The target is a bacterial DUF5615 domain-containing protein.

Target sequence: MRLLFDQNLPPRLVTTLVTMYPGSVHVSMVGFDRAADRLVSDYACDHGYIVVTKDADFTELALASGSGLKVVWLRLGNCTTSKIEMVLRDCREAISRLGEDPDARVLSLE

Starting antibody Fv, numbered sequentially along each chain: VH: QVQLKQSGAELMKPGASVKISCKATGYSITLHFMEWVKQRPGHGLEWIGEILPMFDYTNYNEKFKGKATLTADTSSNTAYMQLSSLTSEDSAVYYCARDGYSERTGLYIEALGFWGQGTSVTVSS VL: DIQLTQSPASLSASVGETVTITCRASGNIGDNLAWYQQKQGKSPQLLVYNADNLIDGVPSRFSGSGSGTQYSLKINSLQPEDFGNYYCQHHDPNYITFGGGTKLELK

Predicted structure:
Amino acid sequence: MRLLFDQNLPPRLVTTLVTMYPGSVHVSMVGFDRAADRLVSDYACDHGYIVVTKDADFTELALASGSGLKVVWLRLGNCTTSKIEMVLRDCREAISRLGEDPDARVLSLE
Amino acid sequence: QVQLKQSGAELMKPGASVKISCKATGYSITLHFMEWVKQRPGHGLEWIGEILPMFDYTNYNEKFKGKATLTADTSSNTAYMQLSSLTSEDSAVYYCARDGYSERTGLYIEALGFWGQGTSVTVSS
Amino acid sequence: DIQLTQSPASLSASVGETVTITCRASGNIGDNLAWYQQKQGKSPQLLVYNADNLIDGVPSRFSGSGSGTQYSLKINSLQPEDFGNYYCQHHDPNYITFGGGTKLELK
Repeated sequence: MRLLFDQNLPPRLVTTLVTMYPGSVHVSMVGFDRAADRLVSDYACDHGYIVVTKDADFTELALASGSGLKVVWLRLGNCTTSKIEMVLRDCREAISRLGEDPDARVLSLE
Repeated sequence: QVQLKQSGAELMKPGASVKISCKATGYSITLHFMEWVKQRPGHGLEWIGEILPMFDYTNYNEKFKGKATLTADTSSNTAYMQLSSLTSEDSAVYYCARDGYSERTGLYIEALGFWGQGTSVTVSS
Repeated sequence: DIQLTQSPASLSASVGETVTITCRASGNIGDNLAWYQQKQGKSPQLLVYNADNLIDGVPSRFSGSGSGTQYSLKINSLQPEDFGNYYCQHHDPNYITFGGGTKLELK
């Protein structure tokens, strides 16, 4: 299960989560830094990524689209990379269920 | 045991370029950020930029774009910083560094836990 | 970009005294703040991360505190090896910034 970290998330998460989420990337590492949310969504769907974001706009794309976009919505505010890492580790099962359920689109985490 | 060993001191002329090495032992640099930091006497610590070798991802402090170039050679487990068009303002000690980790949890610490010994660059007139 | 202002820039103290160094951020940094000690001619050494987490092996006389925009490093009962320079640091997702430093000198 692979994560695509949105522009507003620390790129360092790729490194800190490499053992639990191998093959995950940040948008800046695949040429989509500052890209429109639609482009990021299309890339995620085409390559089997779950988008991780702090931005509600991605949740709107996931809910309004028939594309099969899956989103982890982090409602953590300003916090350390370690805090984000810990939440994503603690919620590994829930994120896995999001990826496997064809009807699930958004997982909100706090 | 993570260790970062930097190349030796450099005495340079204005206008020249210099390349500083940072050889890592105890881990593979491929999946870990390497940070570079400048310290001038009386000016404290200044972040230059970072590299993640696996993706050839670099991110620079705007002040150092065009001045510093970060590269890595994963086969020799060595990171490099090149400084171009040297001036007296570039006379400093330069450090490579990486994030630490919690020994208790194994999680990364968002703070520079491992530092090279520093490389002194002196630009003469 | 977040700016860090350390105070004082210089501090003289005697062995056995308790000192406090402060670091003020220009905006809320969510406890993403580290403290370093640097002795003359040596590399910086990490003391505290995430505002108040002490690195293993650092003496318990060191402590970090604070939240939001205001952070402090406290050193209880100074020892001779504690004199040197101290820096705070914040890691934004896009950059790293350091405070201007505090020189702690033997009175």

Every structure and binding outcome described here was predicted by computation, and none was measured.

The first variant carried VH E110D in CDR-H3, where the glutamate had rested against the target's Thr81 and hydrogen-bonded to both its side chain and its backbone. It came out ahead in the prediction and became the running best. Asp110 kept those bonds and also packed on the target's Thr80, while VL Asn28 gained a backbone hydrogen bond to the target's Asn78. Being one carbon shorter, aspartate probably made the same bonds from a closer seat.

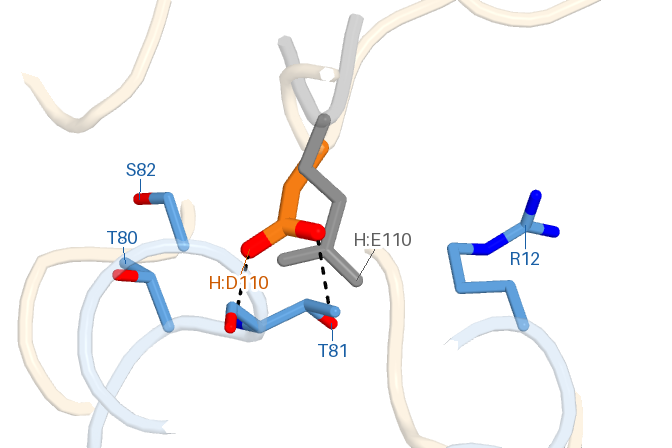
VH E110D near the target's Arg12, Thr80, Thr81 and Ser82, with the old side chain in gray, the new one in orange and the target's residues in blue. The close-ups each come from a single predicted structure, whose polar contacts are dashed; some don't hold up in repeat predictions, and the text doesn't count them.

VH F33Q replaced a CDR-H1 ring that lay against the target's Pro11 and Arg12. The prediction put this variant behind the running best. Gln33 still touched Arg12 and hydrogen-bonded to its backbone, but left Pro11. VH Glu35 and Glu50 lost their salt bridges to Arg12 as VH Asp110 gained one, and VH Leu31 slipped off the target's Val18. A flexible amide was probably a poor substitute for a flat face against proline.

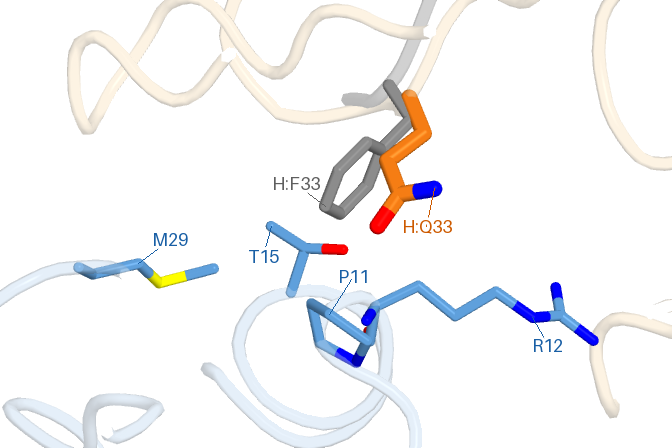
VH F33Q with the target's Pro11, Arg12, Thr15 and Met29.

In CDR-L3, VL P93V changed a proline that packed on the target's Pro10. This variant came out far ahead in the prediction and took over as the running best. Val93 packed on the target's Asn8 and Leu9 and formed a hydrogen bond from its own backbone to Arg12. That arginine now paired with VH Asp110 instead of VH Glu35 and Glu50. Removing the proline ring may have let the loop settle differently, with valine supplying a compact nonpolar contact.

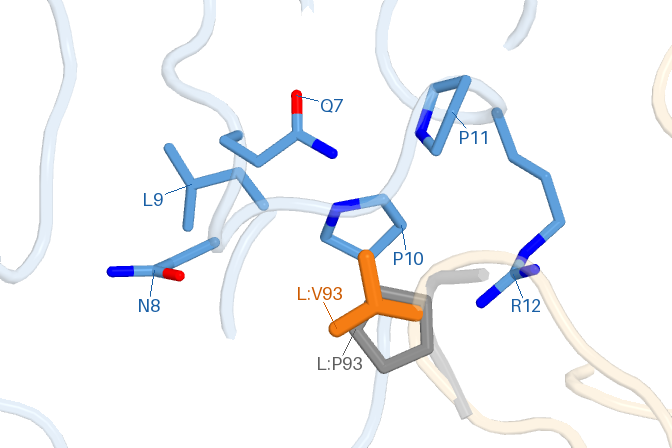
VL P93V beside the target's stretch from Gln7 to Arg12.

VH L31G removed the CDR-H1 side chain that leaned on the target's Val18. The variant finished far behind in the prediction. No reliable bound arrangement emerged, so there were no new contacts to interpret. Glycine both removes hydrophobic surface and loosens a backbone, and either effect could have contributed.

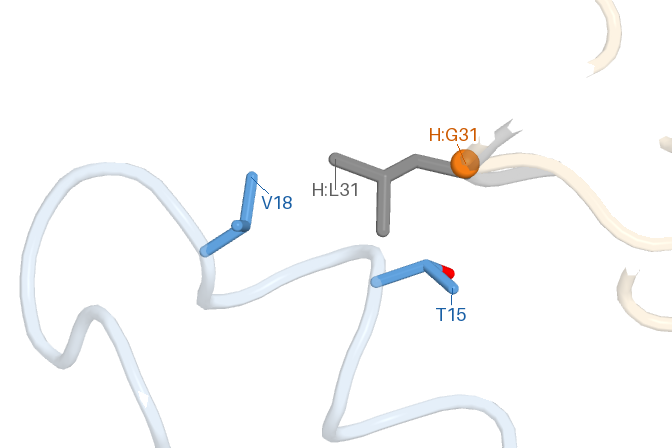
VH L31G laid onto the running best's pose, with the target's Thr15 and Val18.

The CDR-H2 tyrosine changed by VH Y57P had covered the target's Ser28 and Met29. In the prediction, the proline variant fell far behind. Pro57 only grazed Met29, VH Leu52 left the target's Thr15, and VH Tyr108 lost its backbone hydrogen bond to the target's Glu85, although VH Asp99 gained a salt bridge to Arg12. Proline probably lacked the reach to cover this patch and may also have distorted the loop.

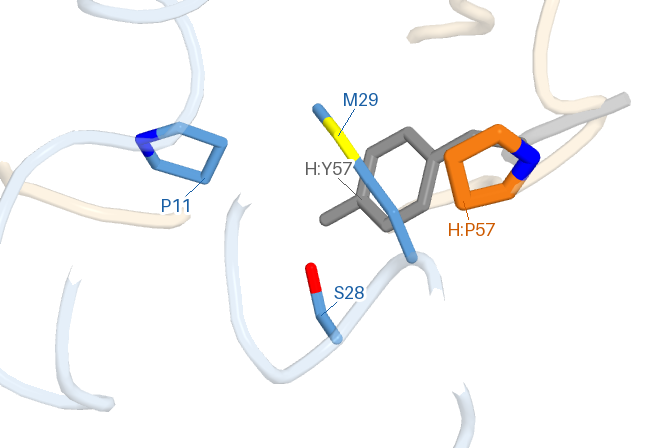
VH Y57P with the target's Pro11, Ser28 and Met29.

The next variant combined VH D99E, at a CDR-H3 position with no consistent target contact, and VL V93N, which replaced the valine touching the target's Asn8, Leu9 and Arg12. The pair came out far behind in the prediction. Glu99 and VH Glu50 formed salt bridges to Arg12, while VH Asp110 lost its own and VH Tyr108 left the target's Arg12 and Thr81. Asn93 bonded to the backbone of Asn8 and packed on Leu9 and Pro10, but lacked valine's bond to Arg12. Rearrangement around the arginine may have been costly, though neither mutation could be blamed individually.

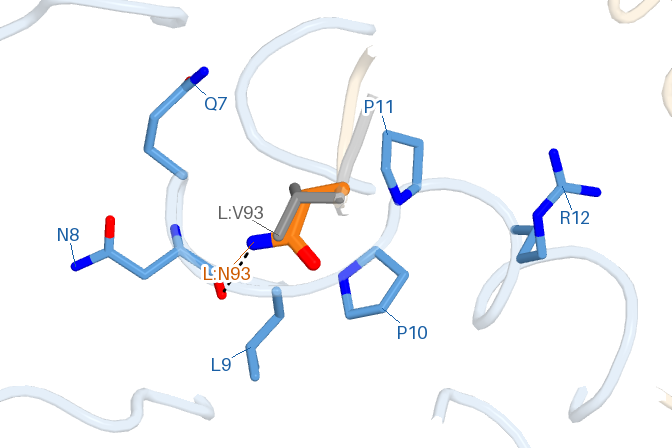
VL V93N, one of the paired mutations, beside the target's Gln7 through Arg12.

VL N94I altered a CDR-L3 asparagine that only brushed the target's Gln7. The prediction placed it behind the running best. Ile94 packed on the target's Pro11, a gain that did not explain the result. Asparagine may have supported a loop shape that a branched side chain adopts less easily.

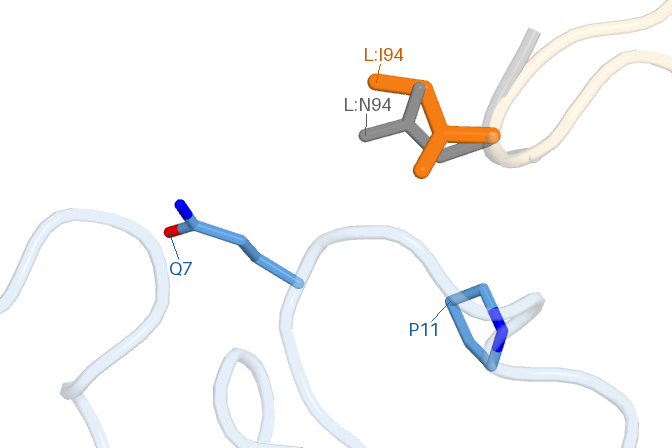
VL N94I with the target's Gln7 and Pro11.

VH Y57T was paired with VL H91D, replacing the tyrosine over the target's Ser28 and Met29 and a CDR-L3 histidine that packed against and hydrogen-bonded to Arg12. Together they landed far behind in the prediction. Thr57 scarcely reached its patch. Asp91, VH Glu35 and VH Glu50 formed salt bridges to Arg12, while VH Asp110 lost that link and VH Leu107 and Tyr108 lost contacts with the target's Glu85. Reduced coverage at VH 57 echoed the proline variant, but either mutation could have contributed.

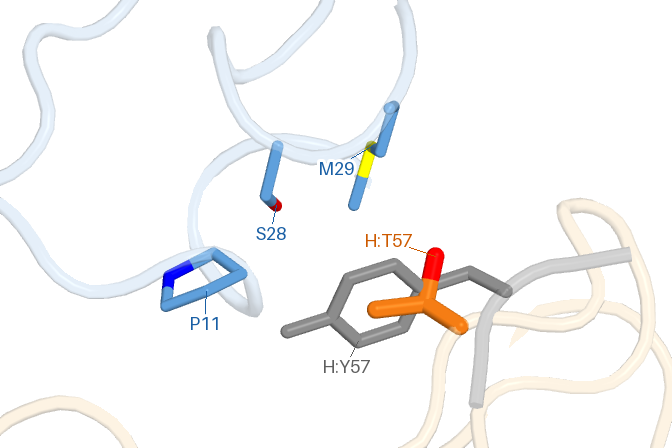
VH Y57T, one of the paired mutations, with the target's Pro11, Ser28 and Met29.

VL G30F put a ring in CDR-L1 where glycine had lightly touched the target's Asn78, Cys79 and Thr80. This variant came out far behind in the prediction. Phe30 packed on Asn78, but VH Asp110 lost its Arg12 salt bridge and its packing on Thr81, and VH Tyr108 lost its bond to Glu85. The added side chain probably crowded a close approach and displaced contacts elsewhere.

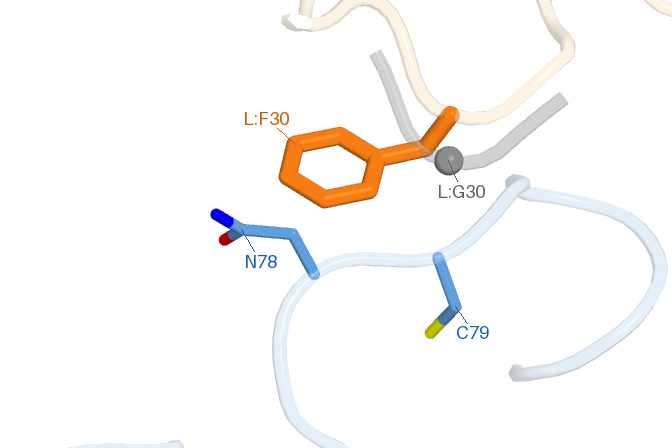
VL G30F with the target's Asn78 and Cys79.

VH L107K, changing a CDR-H3 leucine that rested on the target's Glu85, came together with VL H91D, which again replaced the histidine against Arg12. The combination trailed the running best in the prediction. Lys107 found no lasting contact, despite the opposite charge on Glu85. Asp91, VH Glu35 and VH Glu50 paired with Arg12, while VH Asp110 lost its salt bridge and its hydrogen bond to the Thr81 side chain. The new charge pairs apparently did not repay the losses, though the two mutations' effects could not be separated.

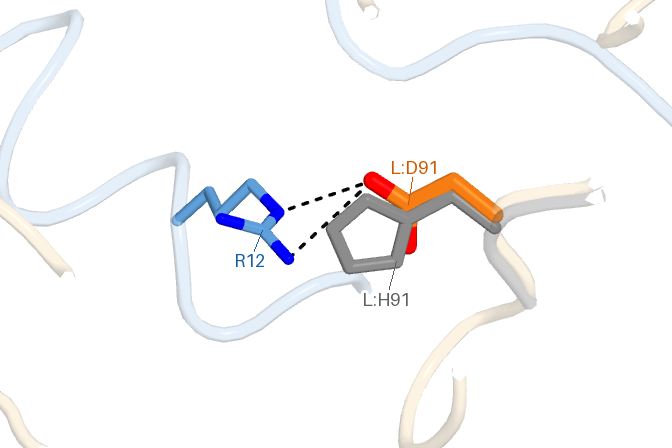
VL H91D, one of the paired mutations, with the target's Arg12.

VL N28F in CDR-L1 and VL D92H in CDR-L3 changed residues whose backbones hydrogen-bonded to the target's Asn78 and Arg12, respectively. In the prediction, this variant came out behind. Phe28 preserved the Asn78 bond, but His92 made no stable contact, and VH Tyr108 lost its hold on the target's Arg12, Thr81 and Glu85. The lost bond made position 92 a plausible cause, without clearing position 28.

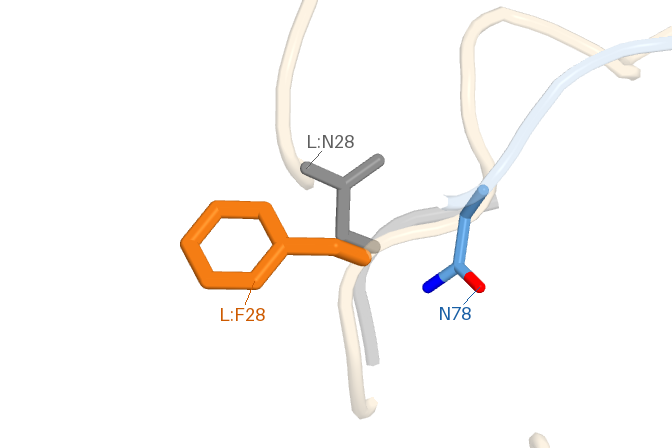
VL N28F, one of the paired mutations, with the target's Asn78.

VH D110T replaced the aspartate that both formed a salt bridge with the target's Arg12 and hydrogen-bonded to Thr81. The prediction left it behind the running best. Thr110 packed on both residues but made none of those polar bonds, and VH Leu107 came away from the target's Glu85. Glutamate and aspartate had each bonded to Thr81, suggesting that this site favored a carboxylate, preferably on the shorter side chain.

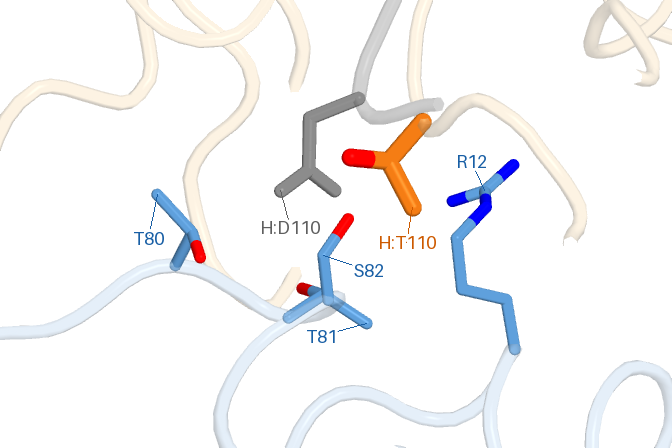
VH D110T with the target's Arg12, Thr80, Thr81 and Ser82.

VH Y57W changed the ring over the target's Ser28 and Met29, and was combined with VH Y101R at a CDR-H3 position that had no regular target contact. The pair came out ahead in the prediction, and both mutations entered the running best. Trp57 kept the existing packing, extended it to the target's Pro11 and hydrogen-bonded to Ser28. Arg101 bonded to the target's Thr15 and packed on Thr16. A broader ring and a long hydrogen-bond donor could each have helped, but neither was tested alone.

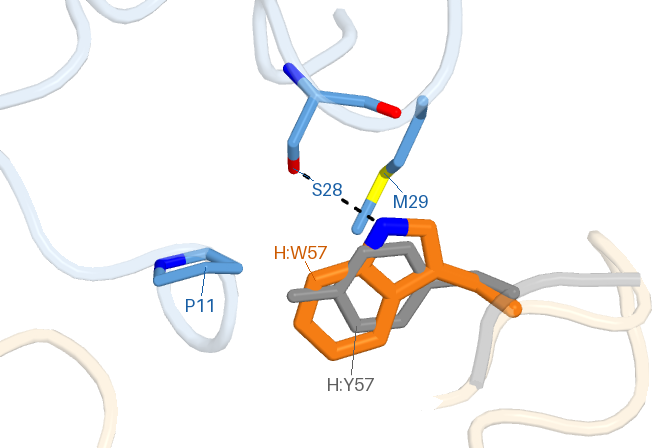
VH Y57W, one of the paired mutations, with the target's Pro11, Ser28 and Met29.

VL G30V returned to the glycine that skimmed the target's Asn78, Cys79 and Thr80. It ended far behind the running best in the prediction. Val30 packed on Asn78, but VH Arg101 lost its Thr15 bond, VH Leu107 left the target's Ser82, and Arg12 switched from VH Asp110 to VH Glu35 and Glu50. Since valine and phenylalanine both fared poorly, the position probably needed glycine's small size or its backbone freedom.

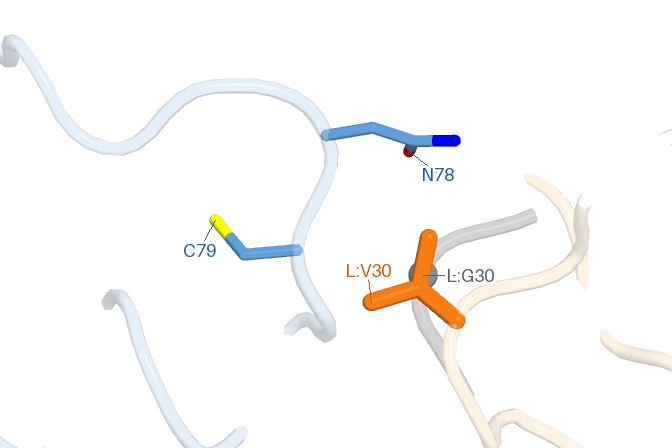
VL G30V with the target's Asn78 and Cys79.

VL D92L replaced the aspartate whose backbone bonded to the target's Arg12. The prediction put this variant far behind. Leu92 held no consistent contact, while VH Arg101 left the target's Thr15 and Thr16 and came near the like-charged Arg89. Although the lost bond had used the main chain, the acidic side chain may have helped position the loop or attract Arg12.

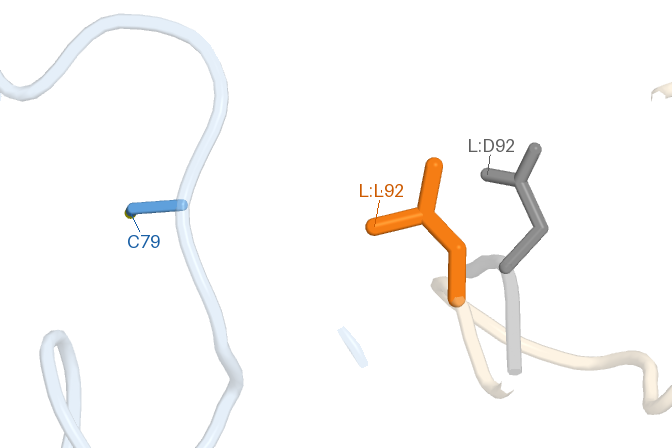
VL D92L with the target's Cys79.

VL D92E lengthened that same aspartate, with its backbone bond to the target's Arg12, by one carbon. It came out about level in the prediction and was not carried forward. Glu92 retained the bond that both histidine and leucine had lost, suggesting that negative charge mattered more here than exact length.

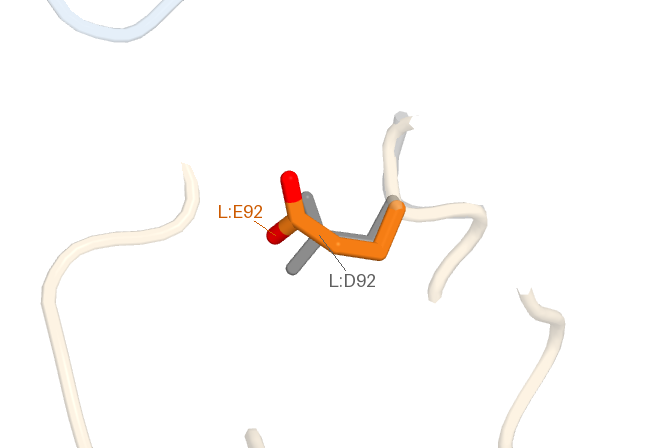
VL D92E, with no target residue close enough to be drawn.

VH L52I exchanged a CDR-H2 leucine resting on the target's Thr15 for its isomer. The prediction showed essentially no change, and leucine stayed. Ile52 still packed on Thr15, although VH Phe55 lost contact with the target's Val25. The site seemed to tolerate either branching pattern.

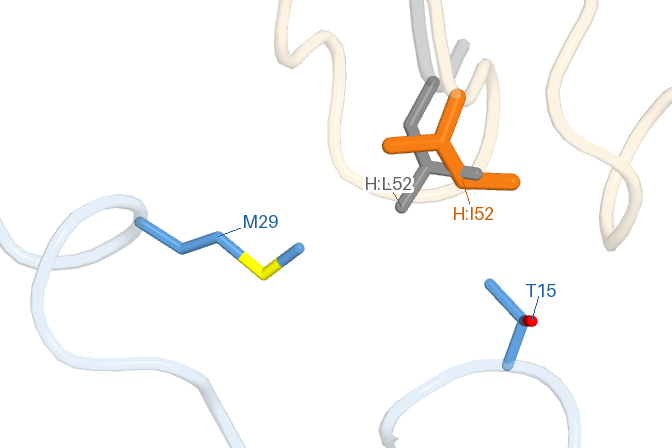
VH L52I with the target's Thr15 and Met29.

The best design overall carried VH Y57W, Y101R and E110D with VL P93V. It came out far ahead of the starting antibody in the prediction, with a confidently modelled interface.

Final sequences: VH: QVQLKQSGAELMKPGASVKISCKATGYSITLHFMEWVKQRPGHGLEWIGEILPMFDWTNYNEKFKGKATLTADTSSNTAYMQLSSLTSEDSAVYYCARDGRSERTGLYIDALGFWGQGTSVTVSS VL: DIQLTQSPASLSASVGETVTITCRASGNIGDNLAWYQQKQGKSPQLLVYNADNLIDGVPSRFSGSGSGTQYSLKINSLQPEDFGNYYCQHHDVNYITFGGGTKLELK

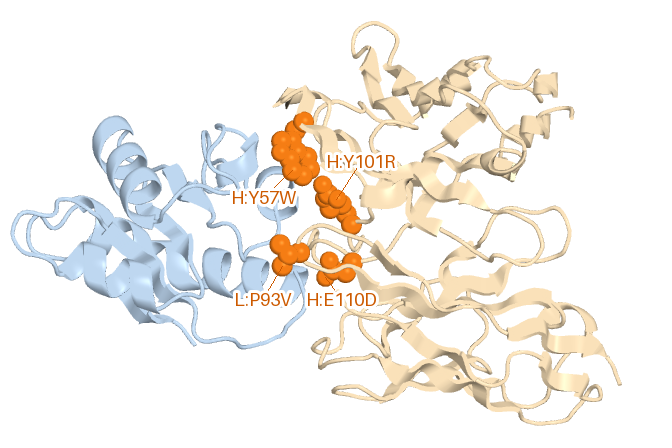
The whole final complex, with the target in pale blue, the binder in pale orange and the side chains that differ from the start as orange spheres.

The predictions favored a binder organized around the target's Arg12. A short acid at VH 110 linked it to the target's Thr81, while VH Phe33, VH Tyr108 and VL His91 packed against it and the backbone of VL 91 to 93 supplied hydrogen bonds. That loop did best with either acid at 92, valine at 93 and asparagine at 94.

Around this center, the predictions favored aromatic cover, with VH Phe33 on the target's Pro11 and a large ring at VH 57 over Ser28 and Met29. They also favored leucine at VH 31 against Val18 and either leucine or isoleucine at VH 52 against Thr15. In the best design, VH Phe55 covered the target's Val14, Val25 and Met29, VH Arg101 reached Thr15 and Thr16, and VH Leu107 lay on Ser82, Glu85 and Met86, though none of these was varied alone.

The changes to avoid, by these predictions, were adding bulk at VL Gly30, stripping the side chain from VH 31, giving up the ring at VH 33 or 57, and removing the acid at VH 110 or VL 92. Extra salt bridges to Arg12 were no sign of stronger predicted binding, since they often appeared in variants that fell behind while losing their CDR-H3 contacts with the target's helix around Thr81 to Glu85.